Interviewer: A tryptophan in a loop stands out in the mostly helical site on this target, an ESAT-6-like protein from Bacillaceae. The binder is a 78-residue minibinder that meets it with two helices.

Target: MDSNHVTDLARKYADASEKVKDSEFAIRNIAMREISSWSGKTREQFDQEFQDMLKKYNWFAQELLETSGQLHKAAALIEQTNAEIAAAERAKELASNNLSCKKPTTA

Starting binder: MAKKKSLSGLSRAELRELEELEQLREAKRRLRNSIQKQQNMIKWFSAKAPKKGPTARAWAKIIKTMKKTSKKIKKLRI

In silico complex, binder last:
């Protein structure tokens, strides 16, 4: 299993979290520019729905970052497994290449 | 198996690969659920958007920005 692919996904999730945060900032700026001069019931309804939406947006960014952390943990496990496999393959190769010292099996 | 199965690194490596696959499956499921929740939120916010009036332009611009960001996120592969 390729840990580099998993690490790349983890980085993409963290990058996606940052893009959601950047998008939140842009969305707040749109609201400030477009509705700051308005008042009354229409403005209050927008503000309420807007704040509810922003909470969900922030939750989404947090979820992406947490998933990135889980993928980093998975990549570390994969690297440990790959290191064990490589060590076993090297030991096997050394035993196979040692023809002058090859010991016969007793069985 | 005619040869005695070793409990050494070979068996441990197989168990670890199964654990790795399960962790990747869980991450995919979590992401799919989160993307679905984001899409539901965009639909919810879009359904409340007025077609005309003093806030309509702000609603439209915000929804467009959310959809653009959602599209970027969906292009991520697990």
């Amino acid at each position: 299993m390729d840990s580099n692919h998993v690490t790349d996904l983890a980085r993409k999730y963290a990058d996606a979290s940052e893009k959601v945060k950047d998008s939140e900032f842009a969305i707040r700026n749109i609201a400030m520019r477009e509705i700051s001069s308005w008042s009354g019931k229409t403005r209050e309804q927008f503000d309420q729905e807007f704040q509810d939406m922003l909470k969900k947006y922030n939750w989404f960014a947090q979820e992406l970052l947490e998933t990135s952390g889980q993928l980093h943990k998975a990549a570390a496990l994969i690297e440990q497994t790959n290191a064990e496999i490589a060590a076993a393959e090297r030991a096997k190769e050394l035993a196979s290449n040692n023809l002058s010292c090859k010991k016969p099996t007793t069985a | 198996m005619a040869k005695k199965k070793s409990l050494s690194g070979l068996s441990r490596a197989e168990l670890r690969e199964l654990e790795e696959l399960e962790q990747l499956r869980e991450a995919k499921r979590r992401l799919r659920n989160s993307i679905q929740k984001q899409q539901n939120m965009i639909k919810w916010f879009s359904a409340k958007a007025p077609k005309k009036g003093p806030t309509a332009r702000a609603w439209a611009k915000i929804i467009k920005t959310m959809k653009k960001t959602s599209k970027k996120i969906k292009k991520l592969r697990i």

What kind of evidence do we have?

Designer: Structures and binding outcomes alike come from computation, not measurement.

Interviewer: In binder helix 1, R16 touches target Q80 and forms a salt bridge with E84, while S34 rests on target W59 and F60. What would you expect from R16→Y with S34→Y?

Designer: Expect weaker binding, likely. Y16 touches target T81 without the salt bridge. Y34 hydrogen-bonds to target E63 and T67, but binder R30 loses its bridges to target E63 and E66. The lost charge pairs may outweigh the gains.

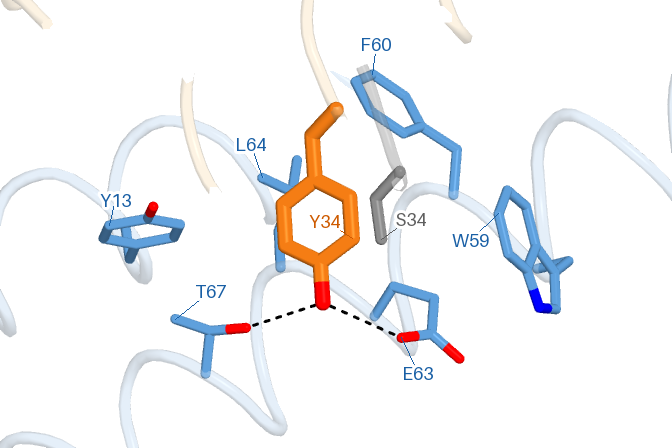
S34→Y near target Y13, F60, E63 and T67, with the old side chain gray, the new one orange and the target's residues blue. Only one of the repeated predictions is pictured each time, with dashes for its possible hydrogen bonds; the text goes by what most predictions agree on, which may be fewer bonds.

Interviewer: In binder helix 2, P54 lies against target T42 and the loop tryptophan, W38, which its backbone hydrogen-bonds. Does the P54→M variant bind more tightly or more loosely?

Designer: More loosely, by prediction. Methionine still touches target W38 but loses T42 and the hydrogen bond. Proline's rigid ring may position the backbone for that bond.

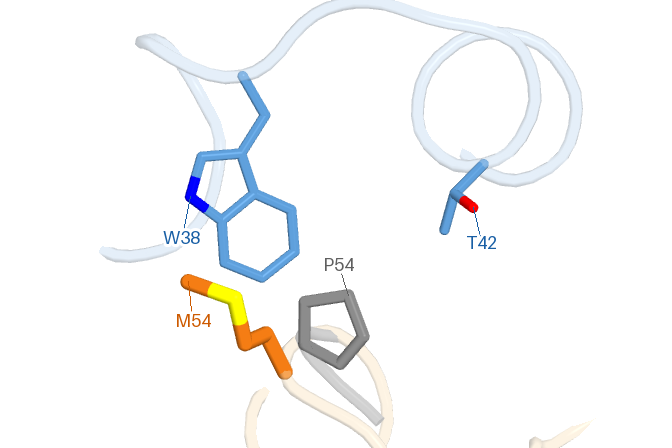
P54→M beside target W38 and T42.

Interviewer: Binder A13 grazes target T81, and T65 rests on target I27. Do A13→R and T65→E reduce affinity?

Designer: No, they raise predicted affinity, making this the running best. R13 reaches target I85, while E65 hydrogen-bonds to target S23 and lies along A26 and I27. Longer reach may help at either position, but their contributions can't be separated.

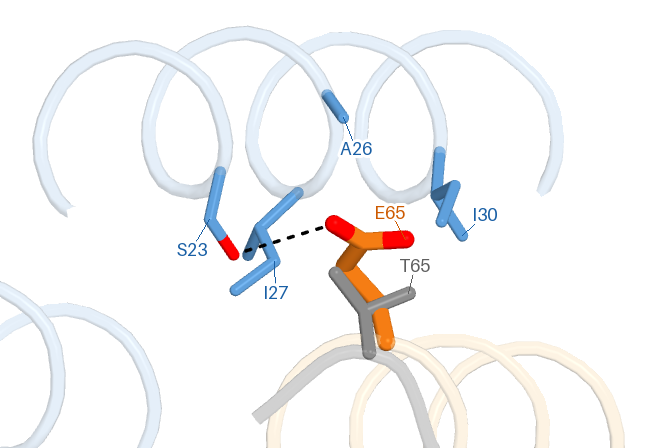
T65→E with target S23, A26 and I27.

Interviewer: Binder E26 only brushes target Q70, and P54 sits against target W38 and T42. Can E26→D with P54→A be regarded as beneficial?

Designer: No, the pair is predicted to be highly detrimental. D26 stays marginal, and A54 hardly reaches target W38, losing the hydrogen bond. Removing proline is the likelier cause, given the methionine result.

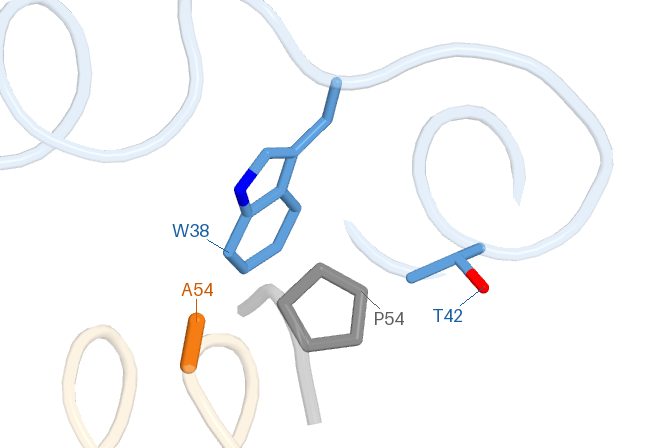
P54→A beside target W38 and T42.

Interviewer: Binder R16 touches target T81 and pairs with E84, while M66 lies on target M53 and Y57. Is R16→D with M66→W predicted to be an improvement?

Designer: No, a large step backward. D16 has no lasting contact, and target E84 may repel it. W66 keeps methionine's partners, but binder M41 loses target Y57, and binder W44 loses target D52 and M53, suggesting that the bulky ring crowds its neighbours.

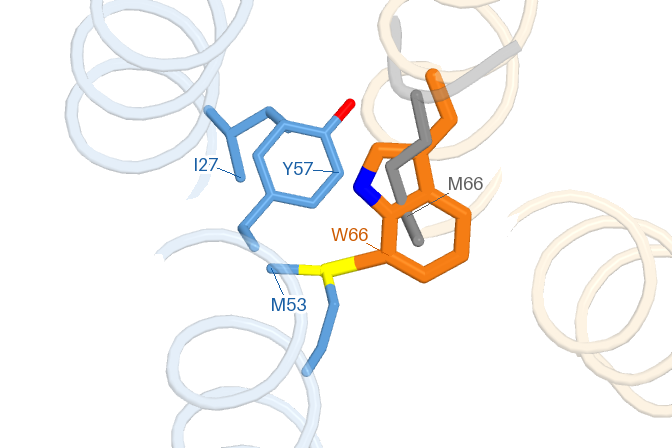
M66→W among target I27, M53 and Y57.

Interviewer: Binder R57 and K61 both form salt bridges with target E34, and K61 also touches target I30. What would you expect from R57→Q with K61→V?

Designer: Expect weaker binding. Q57 holds no steady contact, V61 keeps only target I30, and binder P54 loses its hydrogen bond to target W38. Removing both positive partners of that glutamate probably matters.

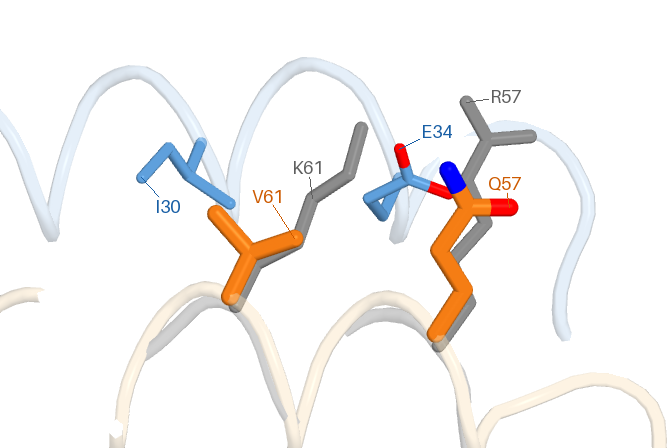
R57→Q and K61→V near target I30 and E34.

Interviewer: In binder helix 1, Q23 hydrogen-bonds to target Q70. Does Q23→I bind more tightly or more loosely than the running best?

Designer: More tightly in the prediction, so it is carried forward. Isoleucine fits against target Q70 and A74. Covering nonpolar surface seems worth more here than a hydrogen bond that water could also supply.

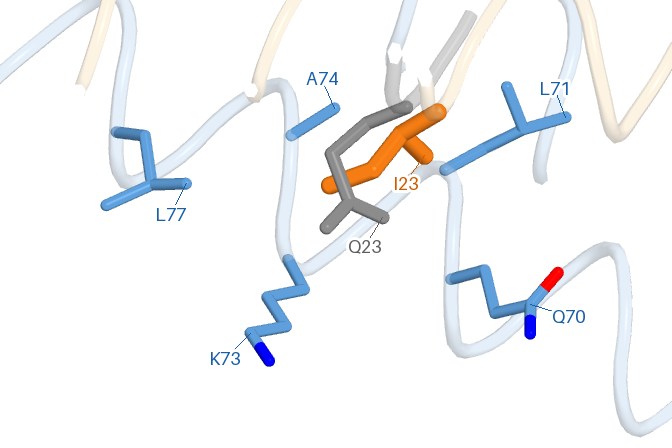
Q23→I with target Q70, L71, K73 and A74.

Interviewer: Binder I62 nestles among target I27, I30, F46 and F50, and M66 meets target M53 and Y57. Do I62→V and M66→F reduce affinity?

Designer: Yes, predicted affinity falls. The shorter V62 keeps both target phenylalanines and gains A31, but loses both isoleucines. F66 adds target I27 and F50, while binder W44 again loses target D52 and M53. This hydrophobic patch appears sensitive to shape.

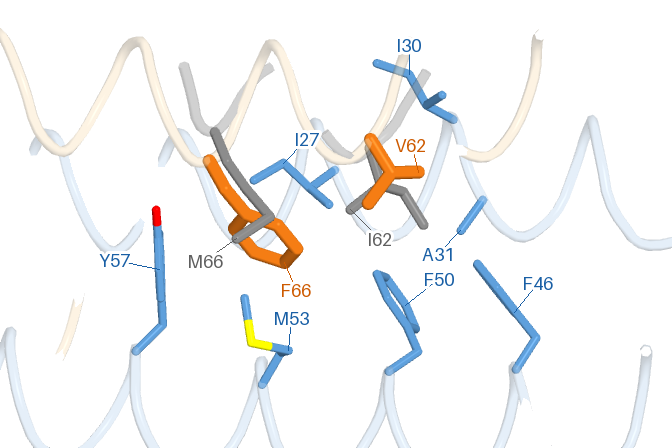
I62→V and M66→F among target I27, I30, F46, F50, M53 and Y57.

Interviewer: Binder R16 now touches target L77, hydrogen-bonds to T81 and pairs with E84. Can R16→K be regarded as beneficial?

Designer: No, it is predicted to be inconsequential, and arginine stays. Lysine keeps only the bridge to target E84, which suggests that positive charge is what matters here.

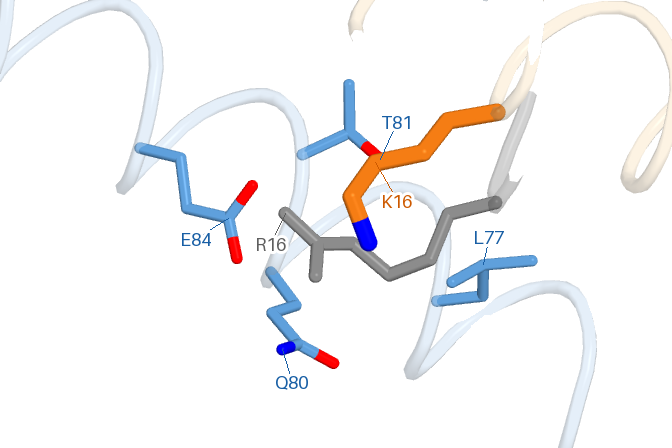
R16→K near target L77, T81 and E84.

Interviewer: Binder E20 hydrogen-bonds to target T81 and the backbone of target I78, and L76 rests on target A16. Is E20→A with L76→F predicted to improve on the running best?

Designer: Yes, an improvement, and both are kept. A20 tucks against target A74, L77 and I78, while F76 spans target A16 and K19. Alanine may suit that nonpolar patch better than a charge, and the ring may cover more surface, but neither substitution is isolated.

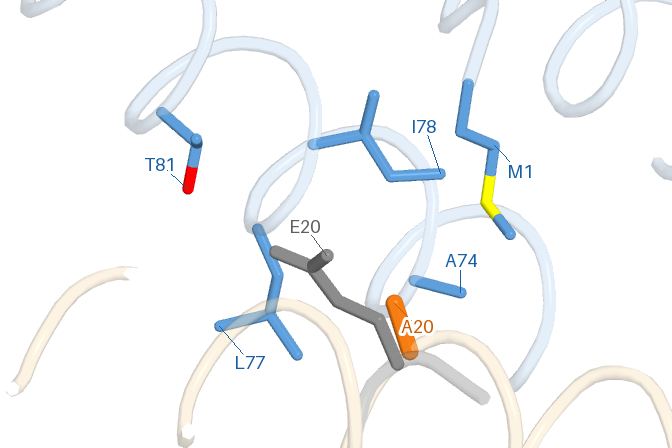
E20→A with target A74, L77, I78 and T81.

Interviewer: In binder helix 2, I73 sits on target A16 and V20. What would you expect from I73→V?

Designer: Expect roughly unchanged binding, so isoleucine stays. Valine only skims those two residues, so close packing here seems dispensable.

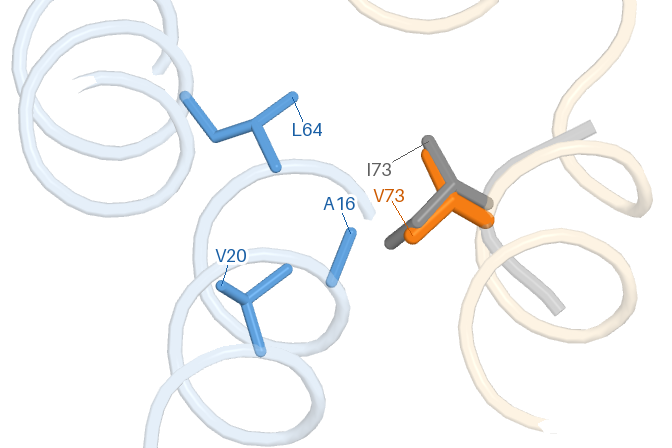
I73→V near target A16, V20 and L64.

Interviewer: In binder helix 1, Q38 leans on target F60. Does the Q38→H variant bind more tightly or more loosely?

Designer: Neither; it is predicted to bind about as well and isn't kept. Histidine adds a hydrogen bond to target Y57, but binder K37 and M41 lose target F60, perhaps cancelling the gain.

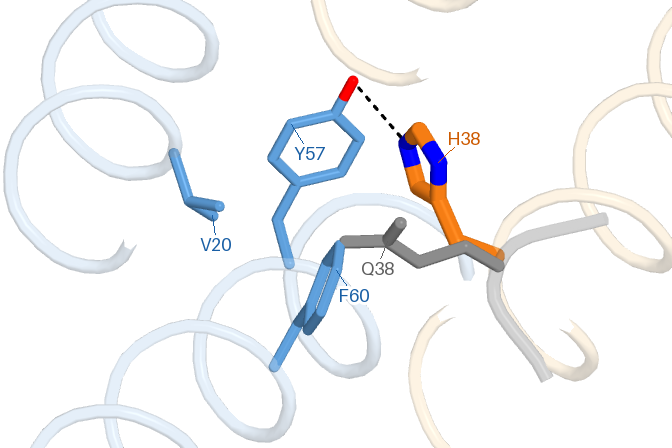
Q38→H beside target Y57 and F60.

Interviewer: Binder S34 now just grazes target W59, F60 and E63, while M41 spans target M53, K56, Y57 and F60. Do S34→A and M41→N reduce affinity?

Designer: No, predicted affinity stays about level, and the running best stands. A34 settles onto the residues serine grazed. N41 loses the aromatic contacts but hydrogen-bonds to the backbone of target M53. Gains and losses may balance.

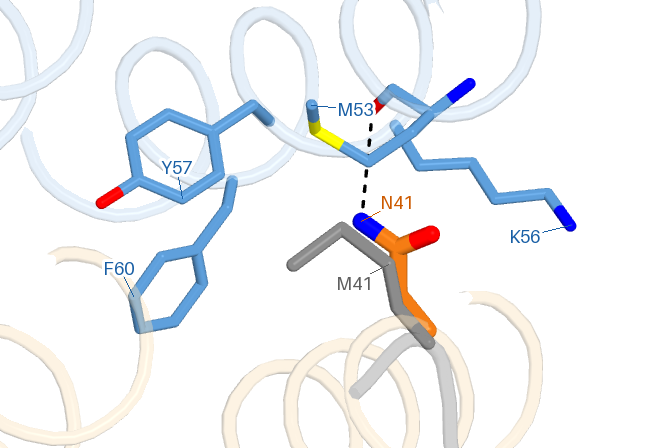
M41→N with target M53, K56, Y57 and F60.

Interviewer: With binder M41 back on those same partners, can M41→F be regarded as beneficial?

Designer: No, it is predicted to be detrimental. The ring keeps target M53 and K56 but misses Y57 and F60. Asparagine misses them too, but comes with a hydrogen bond and the A34 substitution, either of which might compensate.

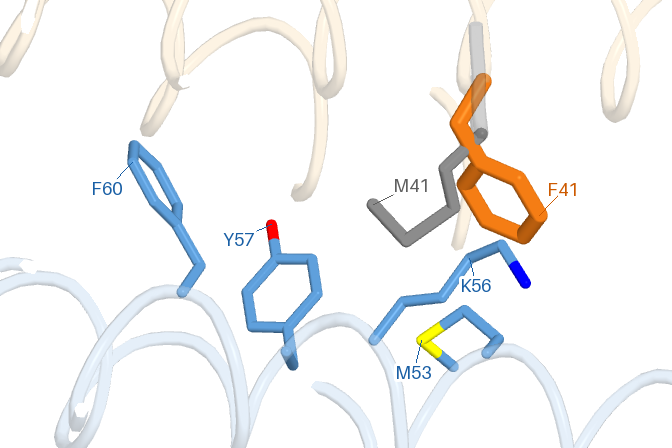
M41→F with target M53, K56, Y57 and F60.

Interviewer: Binder S34 still lies loosely by target W59, F60 and E63. Is S34→K predicted to be an improvement?

Designer: No, a large step backward, despite a new salt bridge to target E63. Binder K37 loses target W59 and F60, and binder M41 also loses F60. The long side chain probably disrupts the packing around it.

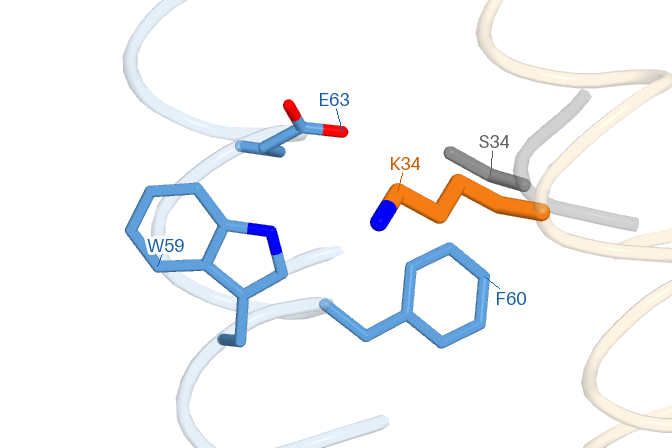
S34→K near target W59, F60 and E63.

Interviewer: Binder E26 has no lasting target contact, and Q38 touches target F60. What would you expect from E26→Q with Q38→H?

Designer: Expect roughly unchanged binding, so neither is kept. Q26 stays unengaged, and H38 again hydrogen-bonds to target Y57. Since histidine alone fares similarly, the charge at binder position 26 seems unimportant.

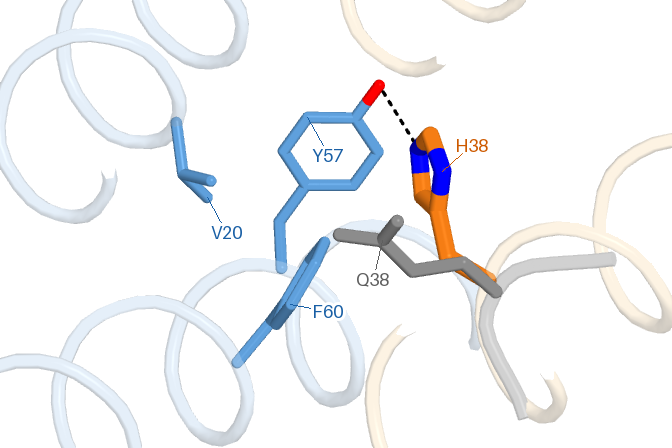
Q38→H with target V20, Y57 and F60.

Interviewer: Binder S34 brushes target W59, F60 and E63, and E65 lies along target A26 and I27. Does S34→F with E65→D bind more tightly or more loosely?

Designer: More loosely, as modelled. F34 reaches target V20 and F60, but binder K37 loses target W59, and binder Q38 loses target F60. D65 hydrogen-bonds to target S23 while giving up A26 and I27. Crowding at one position or shorter reach at the other could be responsible.

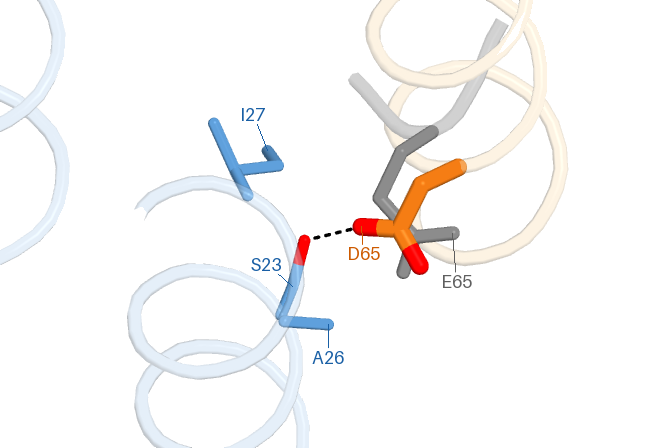
E65→D with target S23, A26 and I27.

Interviewer: Binder R30 bridges target E63 and E66 and hydrogen-bonds to T67, while K48 pairs with target E49. Do R30→H and K48→H reduce affinity?

Designer: Yes, they reduce computed affinity. H30 merely touches target E63, and H48 has no stable partner. Histidine is shorter and mostly uncharged at neutral pH, which probably explains the missing salt bridges.

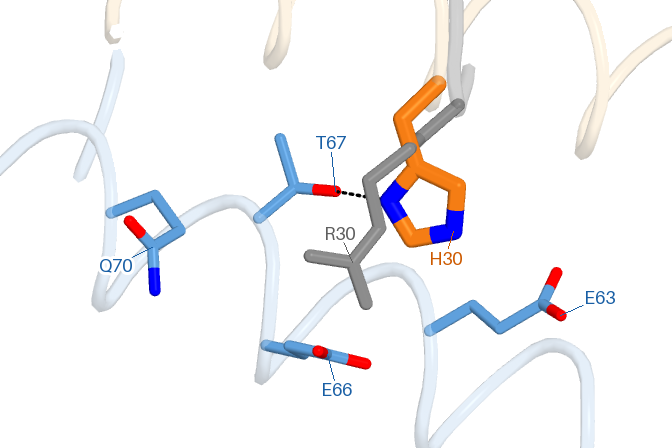
R30→H near target E63, E66 and T67.

Interviewer: Which design comes out best overall?

Designer: The one carrying A13→R, E20→A, Q23→I, T65→E and L76→F. It is predicted to bind far better than the start, with a confidently modelled interface.

Final binder: MAKKKSLSGLSRRELRELEALEILREAKRRLRNSIQKQQNMIKWFSAKAPKKGPTARAWAKIIKEMKKTSKKIKKFRI

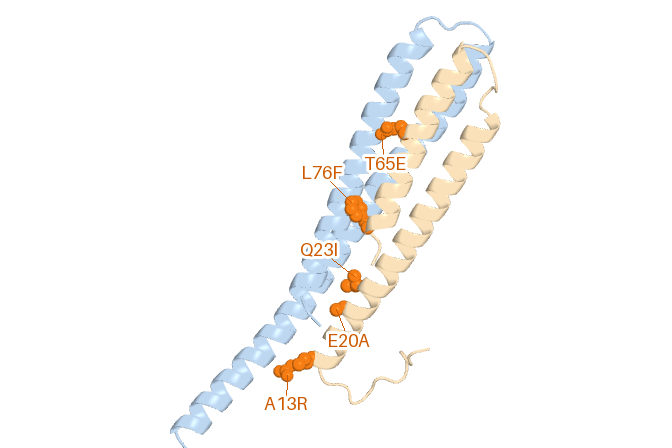
The whole final complex, with the target pale blue, the binder pale orange and side chains that differ from the start as orange spheres.

Interviewer: What does this target want from a binder?

Designer: The predictions favor a well-fitted nonpolar face: binder A20 and I23 around target A74, I62 against target I27, I30, F46 and F50, and flexible M41 and M66 on target M53 and Y57. Of the retained substitutions, only Q23→I is shown to help on its own. A20 comes paired with F76, and R13 with E65.

They also favor positive side chains facing the target's glutamates: binder position 16 opposite target E84, 30 opposite E63 and E66, 48 opposite E49, and 57 or 61 opposite E34, though most of that evidence comes from paired substitutions.

Finally, they favor keeping proline at binder position 54, near the target's loop tryptophan, and a small residue at 34. They disfavor removing those positive charges, placing aromatic rings at 41 or probably 66, and putting a large side chain at 34, even one that makes a salt bridge of its own.